Nanobody design against a YhcG N-terminal domain-containing protein

The target was a YhcG N-terminal domain-containing protein, possibly a single domain of it. Its site was a largely hydrophobic helical surface bordered by loops.

Target sequence: MASEILTKAYQELLDDLKNRIRNARVRAANSVNRELILLYWQIGKTTLECQAEEGWGSKVIERLADDLRHEFSDMLGLSRANLFYMRVFAEAYPEEQIVQQLAGQIPWWHNVVTIASLKDPKLREWYIRAYIENGGAGRCFPIA

Starting nanobody (VHH) sequence: EVQLVESGGGLVQAGGSLRLSCVASGITDDDYFMAWYRQPPGNERDWVATIFNGEIFYADSVKGRFTVSRDNAKNTLYLQMNSLEPEDTATYYCWDFSHEIWGQGTLVTVSS

Co-folded model of the target and the binder:
């Protein structure tokens, strides 16, 4: 009786700890994704603002990619193409709130596909929400 | 200078096959976001297929009949079109997202 109760209590503790560990690992992964998407948005916003104020062209984006890759040689995602995607992303979502609440919850490549394929801001938001609501199972290409 | 040049269009009977090519010049990126679109006569441009990050996506109307592939050495994107139908008649365009450029197009006519 007491030994069986202790065994049951141990199993309940173990199951609770397993669930807490699993949930913490998921939250850590999601936080990393959010911070990456926010960084990309900030780079894109800065380059978009400099383009408008300073007349930056496509060659400047290429040079920026080269300079950033030389400084941060361990970091992936600093290609010319990806810097271009960051600028388009910031243009598509001018308010940080959308990134904090929606776009930061989905993978970068899905954000790129969404902004490349859709021009209507309402459709973009709808596809992001659909992806989140389906637990990342929304693998249909967002075509109007 | 970045350029896209499509080729391989022509006249084909229903049930036939064609392979379209899109030769890209001046593109040095390691990753590609490229697509095929088509414009049927008198209609708007429709999406056909996309290649991005090693994944390929197809419009429902062409899935199972069309296949996208890429030859990195030749910097060429292909569209293999099988089991062609008269509704596939269109001018086919190649598109590159990060350079914001379209090709000139290649005409495909599918006769019944």
């Amino acid at each position: 009786m007491a030994s069986e109760i202790l065994t049951k209590a141990y199993q309940e503790l173990l199951d609770d700890l397993k669930n807490r560990i699993r949930n913490a690992r998921v939250r850590a992964a999601n936080s990393v994704n959010r911070e990456l998407i926010l960084l990309y948005w900030q780079i894109g916003k800065t380059t978009l603002e400099c383009q408008a104020e300073e007349g930056w062209g496509s060659k400047v984006i290429e040079r920026l990619a080269d300079d950033l890759r030389h400084e941060f040689s361990d970091m992936l995602g600093l290609s010319r193409a990806n810097l271009f995607y960051m600028r388009v992303f910031a243009e598509a979502y001018p308010e940080e709130q959308i990134v904090q609440q929606l776009a930061g919850q989905i993978p970068w490549w899905h954000n790129v596909v969404t902004i490349a394929s859709l021009k209507d801001p309402k459709l973009r938001e709808w596809y992001i929400r659909a992806y989140i609501e389906n637990g990342g199972a929304g693998r249909c290409f967002p075509i109007a | 200078e970045v350029q896209l040049v499509e080729s391989g269009g022509g006249l084909v009977q229903a049930g036939g096959s064609l392979r379209l090519s899109c030769v890209a010049s001046g593109i040095t990126d390691d990753d590609y976001f490229m697509a095929w679109y088509r414009q049927p006569p008198g209609n708007e441009r429709d999406w056909v297929a996309t290649i991005f990050n090693g994944e390929i996506f197809y419009a429902d109307s062409v899935k199972g009949r069309f296949t996208v592939s890429r030859d990195n050495a030749k910097n060429t994107l292909y569209l293999q079109m099988n089991s062609l139908e008269p509704e596939d008649t269109a001018t086919y365009y190649c598109w590159d997202f990060s350079h914001e450029i379209w090709g000139q197009g290649t005409l495909v006519t599918v006769s019944s």

Residues are numbered sequentially along each chain, not by an antibody scheme. All structures and outcomes here were computed, so they are plausible predictions that no measurement has confirmed.

The target's helices contributed R80, A81, N82, F84, Y85, V88, W109, V112, V113 and A116 to the site, and its loops added S79 and F141 to A144. In the starting binder, F33, F52 and F97 covered the hydrophobic helical surface, while D29, S98 and H99 made polar contacts with target R80. Binder W47, T50 and F57 lay against target F141. Each round mutated the working design, meaning the best binder so far, and was compared with it.

Round 1. The variant with D to K at position 31 and S to L at position 98 was predicted to perform far worse than the working design. Binder S98, in CDR3, had hydrogen-bonded to target R80 and nestled against A81, F84 and Y85, whereas D31, in CDR1, had only grazed the target. The variant could not be placed reliably. Leucine may have been too bulky for the serine's place, but the two effects were not separated.

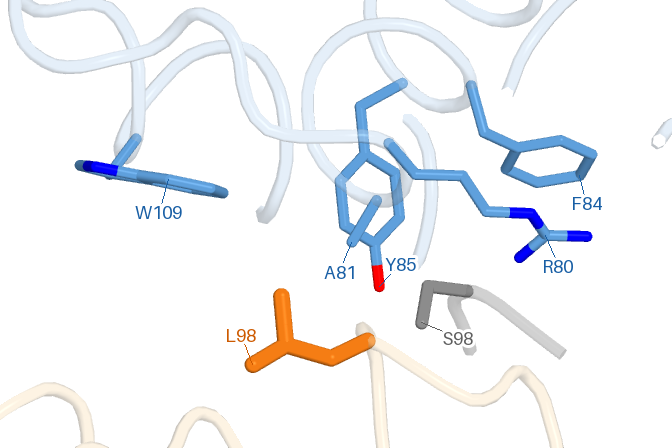
S to L at position 98 is shown near target R80, A81, F84 and Y85, with the old side chain gray, the new one orange and target residues blue. Dashes in these pictures mark polar contacts in a single prediction; the discussion ignores those that don't recur across predictions.

Round 2. F to L at position 57 seemed to diminish predicted affinity sharply. This CDR2 phenylalanine had rested against target F141, and no dependable binding arrangement emerged without it. Leucine is also hydrophobic, which suggested that the ring's reach or flat face mattered.

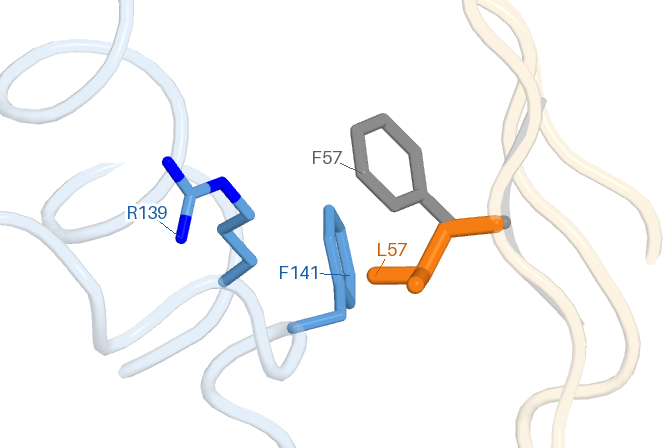
F to L at position 57 is shown near target R139 and F141, with the variant overlaid on the earlier design's pose.

Round 3. F to W at position 33 and F to I at position 52 were assessed together, and the computed verdict was a large loss. Binder F33 had touched target V112, V113 and A116, and binder F52 had touched target Y85, W109, V112 and V113. The variant's position on the target was uncertain. Enlarging one ring and removing the other may have spoiled their joint fit, though neither mutation could be blamed individually.

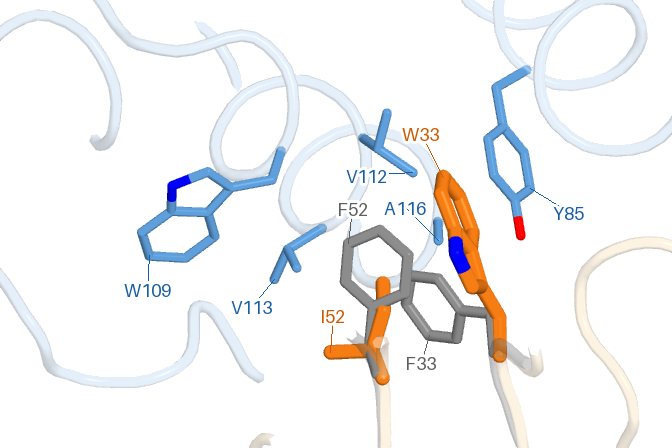
F to W at position 33 and F to I at position 52 are overlaid on the earlier design's pose, near target Y85, W109, V112, V113 and A116.

Round 4. E to R at position 55 seemed to help binding in the model. The CDR2 glutamate had made no lasting contact, whereas the arginine lay against target W109. Arginine's long chain and flat, positively charged tip suit a tryptophan ring, which probably explained the gain. The mutation was carried forward.

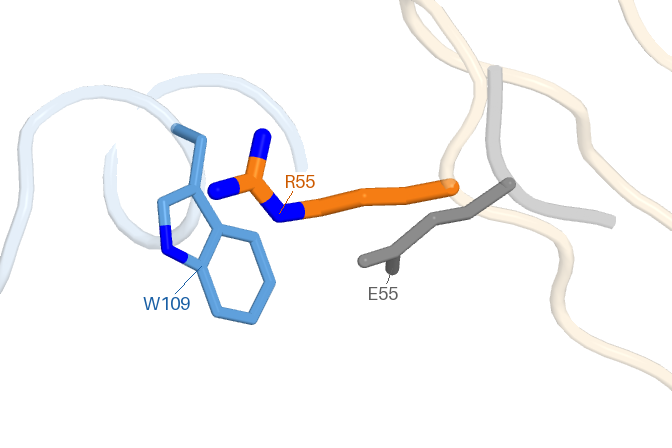
E to R at position 55 is shown beside target W109.

Round 5. After F to A at position 57, modelled binding was greatly reduced. In the working design, binder F57 now touched target W109 as well as F141. The alanine variant gave no trustworthy complex, presumably because a methyl group could not bridge those aromatic side chains.

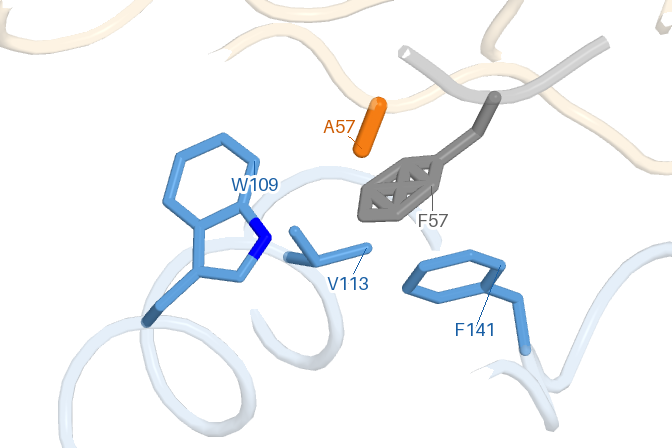
F to A at position 57 is shown with target W109, V113 and F141.

Round 6. After R to K at position 55 and F to Y at position 97, the expected affinity was much lower. Binder R55 had leaned on target W109, and binder F97 had sat among target F84, Y85, V88 and A116. The variant found no convincing placement. Lysine keeps the charge but lacks arginine's flat tip, and tyrosine brings a hydroxyl into hydrophobic surroundings, so either could have been responsible.

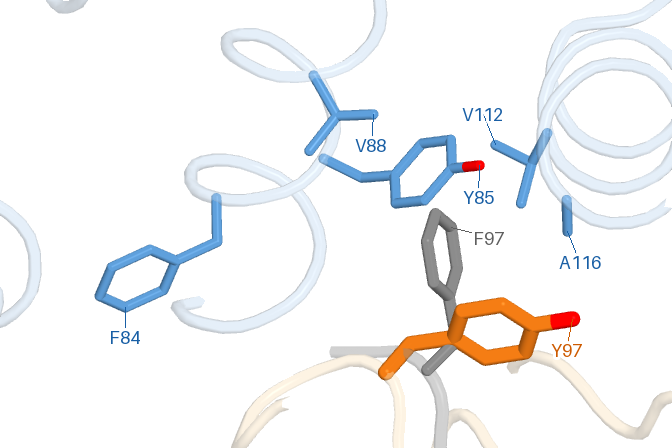
F to Y at position 97 is shown with target F84, Y85, V88, V112 and A116.

Round 7. The variant with F to M at position 97 and H to Y at position 99 was predicted to perform better than the working design. In CDR3, M97 kept the contacts with target Y85, V88 and A116 but exchanged F84 for V112. Binder Y99 hydrogen-bonded to target R80 and lay against it, as the histidine had. Elsewhere, binder D29 reached target A81, and binder D31 and F33 gained backbone hydrogen bonds to target Y85. Flexible methionine may have let CDR1 settle closer, but neither mutation was tested alone. Both were carried forward.

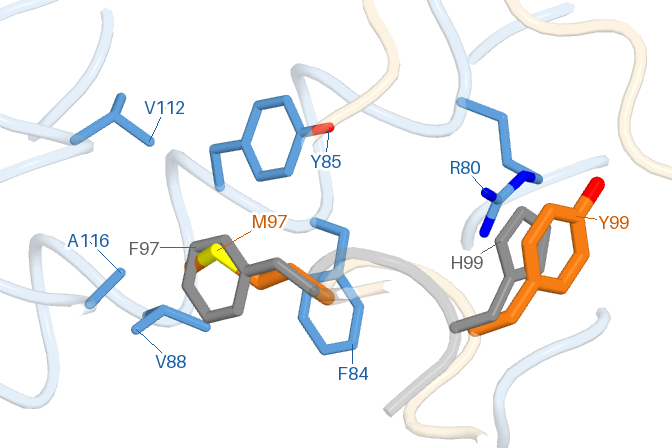
F to M at position 97 and H to Y at position 99 are shown with target R80, F84, Y85, V88, V112 and A116.

Round 8. D to L at position 31, with S to R at position 98, seemed to diminish predicted affinity severely. Binder D31 had by now formed hydrogen bonds with target S79 and Y85, while binder S98 still held target R80. No reliable complex was obtained. Leucine's side chain cannot hydrogen-bond, and arginine would put bulk and a like charge beside target R80, so both were plausible causes.

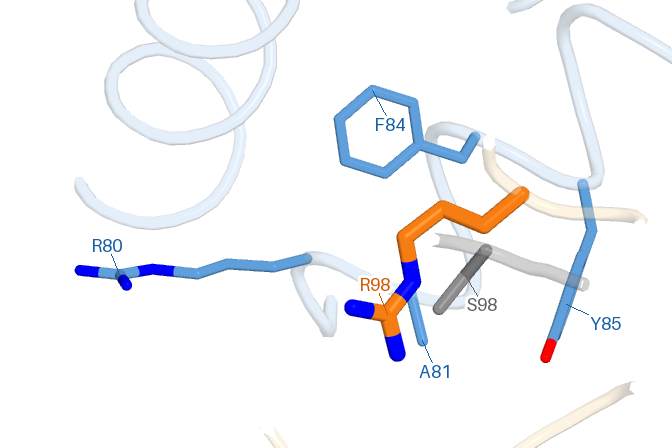
S to R at position 98 is shown with target R80, A81, F84 and Y85.

Round 9. F to A at position 57 was assessed again, on the updated working design, and the computed verdict was a large loss. The binder's ring had spanned target W109, V113 and F141, and the model could not position the variant with confidence. The CDR3 mutations apparently did not make up for its removal.

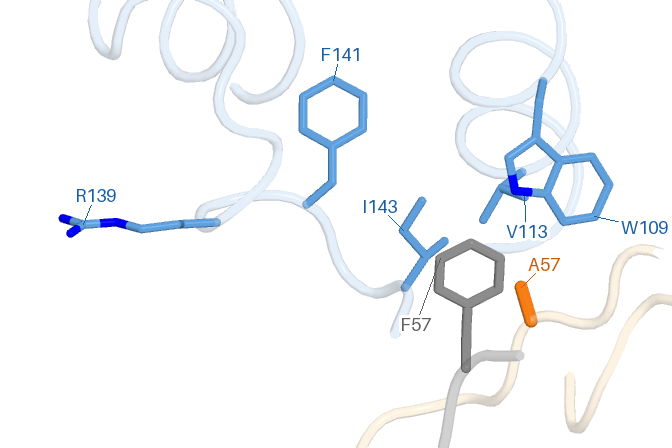
F to A at position 57 is shown with target W109, V113, R139, F141 and I143.

Round 10. N to E at position 53 seemed to hurt modelled binding badly. This CDR2 asparagine had only brushed target W109, and the variant had no well-defined placement, so the contacts did not explain the loss.

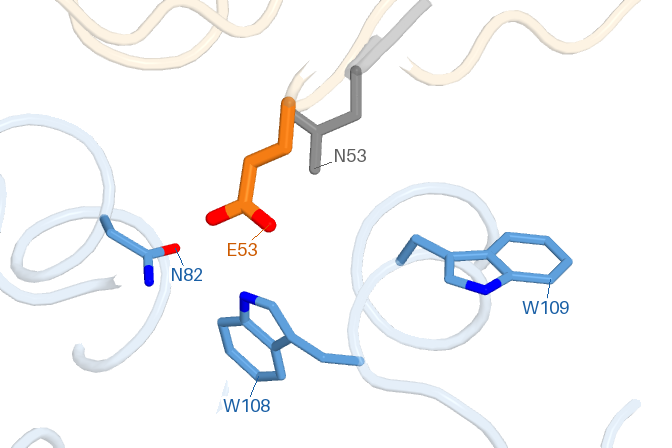
N to E at position 53 is shown with target N82, W108 and W109.

Round 11. After F to A at position 57 and E to D at position 100, predicted binding was greatly reduced. Binder A57 still touched target W109 and V113 but not F141, and the shorter D100, in CDR3, lost the glutamate's contact with target F84. The binder shifted, bringing its F33 against target A81 and its framework W47 against target A116 and S117. Binder D31 and F33 lost their backbone hydrogen bonds to target Y85, and F33 also left target V113. Since the alanine alone had already been very costly, the aspartate's share remained unknown.

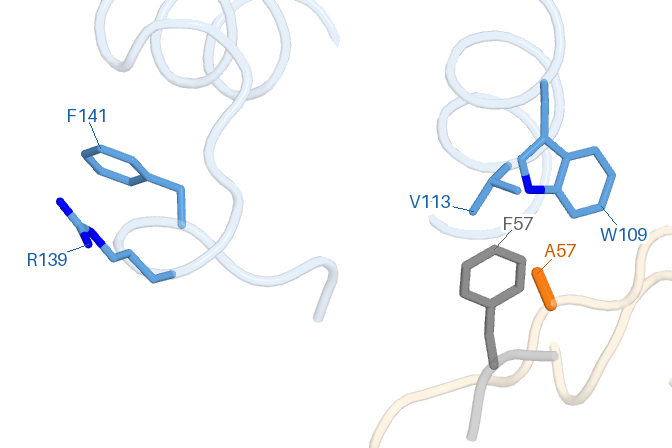
F to A at position 57 is shown with target W109, V113, R139 and F141.

Round 12. After F to L at position 52, the expected affinity was much lower. The CDR2 ring had fitted among target Y85, W109, V112 and V113, and the leucine variant could not be seated with any certainty. Hydrophobicity alone was apparently insufficient beside the target's aromatic rings.

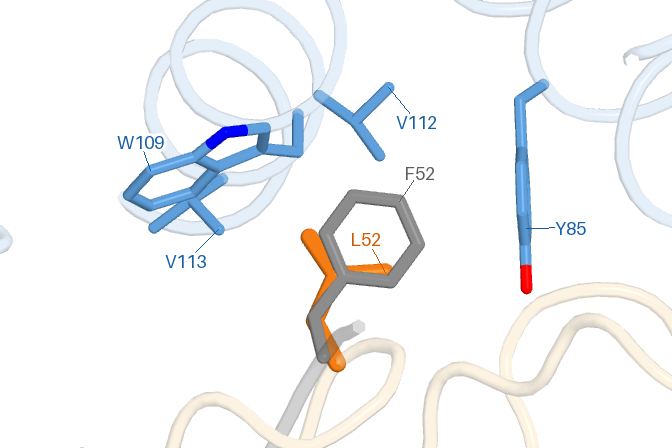
F to L at position 52 is shown with target Y85, W109, V112 and V113.

Round 13. The variant with I to T at position 56 was predicted to perform on par with the working design. Neither side chain at this CDR2 position made sustained contact with the target, which probably explained the tolerance. Binder F52 lost its contact with target V113 at no evident cost. The mutation was not kept.

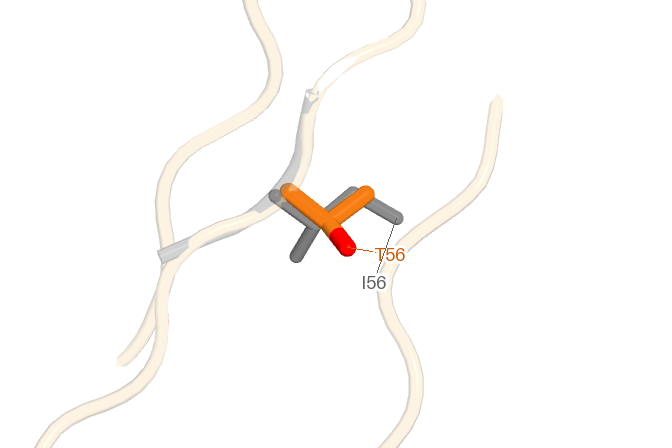
I to T at position 56 is shown, with no target residue near enough to draw.

Round 14. S to A at position 98 seemed to diminish computed affinity sharply. The binder's serine had hydrogen-bonded to target R80 through both backbone and side chain, close against target A81, F84 and Y85. The variant gave no credible complex. Alanine removes the hydroxyl without adding bulk, so the result pointed to the importance of the side-chain hydrogen bond.

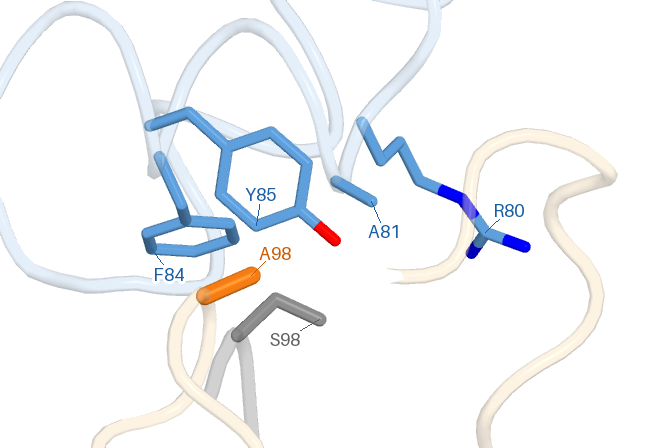
S to A at position 98 is shown with target R80, A81, F84 and Y85.

Round 15. F to P at position 52 was assessed, and the predicted verdict was a large loss. Proline kept the contact with target V113 but gave up Y85, W109 and V112. Binder D31 and N53 came against target W109, while binder R55 lost it. These new contacts seemed a poor replacement for the ring, and proline may also have strained the CDR2 backbone.

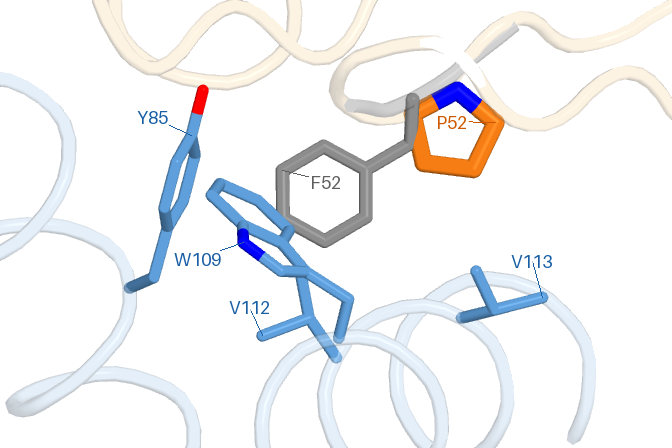
F to P at position 52 is shown with target Y85, W109, V112 and V113.

Round 16. D to G at position 31, with F to W at position 52, seemed to hurt modelled binding severely. Binder D31 had hydrogen-bonded to target S79 and Y85, and binder F52 had occupied the patch around target W109. The variant's placement was unresolved. Glycine may have loosened CDR1, or tryptophan may have been too large, but the pairing left the cause open.

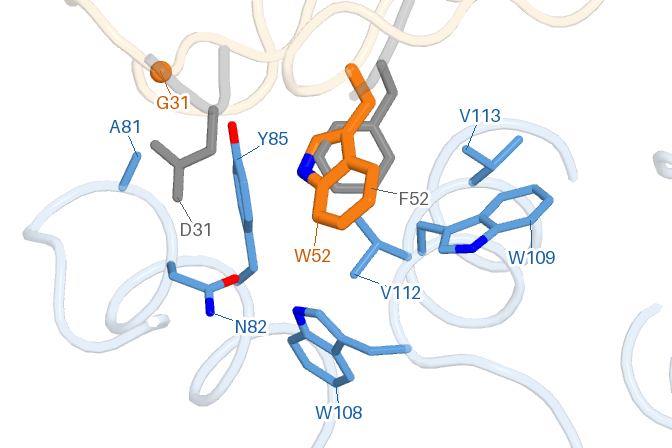
F to W at position 52 and D to G at position 31 are shown with target A81, N82, Y85, W108, W109, V112 and V113.

The best design overall came from round 7 and carried E to R at position 55, F to M at position 97 and H to Y at position 99. It was predicted to bind far better than the start, with moderate confidence in its modelled interface.

Final sequence: EVQLVESGGGLVQAGGSLRLSCVASGITDDDYFMAWYRQPPGNERDWVATIFNGRIFYADSVKGRFTVSRDNAKNTLYLQMNSLEPEDTATYYCWDMSYEIWGQGTLVTVSS

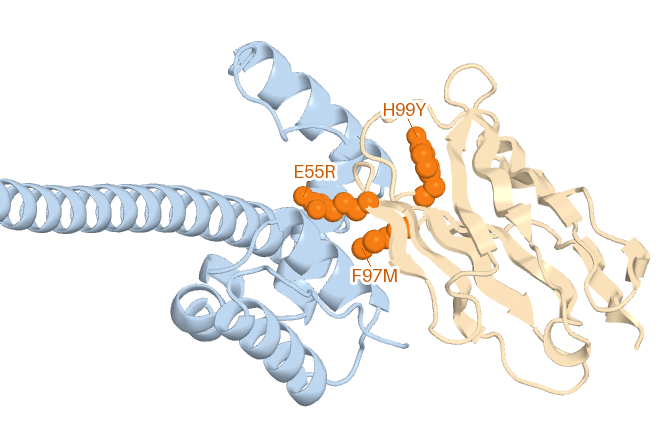
The whole final complex is shown with the target pale blue, the binder pale orange and the side chains that differ from the start as orange spheres.

The predictions favored a binder that covered the target's hydrophobic surface with closely fitting side chains. Phenylalanine was preferred at binder position 52, among target Y85, W109, V112 and V113, and at position 57, between target W109, V113 and F141. Binder F33 shared this surface, although it was never changed alone. Arginine at position 55 added contact with target W109, and methionine at 97 with tyrosine at 99 was favored as a pair.

At the polar edge, the predictions favored a small hydroxyl-bearing serine at binder position 98. It held target R80 alongside a salt bridge from binder D29 and a hydrogen bond from binder Y99, while binder D31 engaged target S79 and Y85. The changes to avoid were smaller, non-aromatic side chains at binder positions 52 and 57, loss of the serine at 98, and glutamate at 53.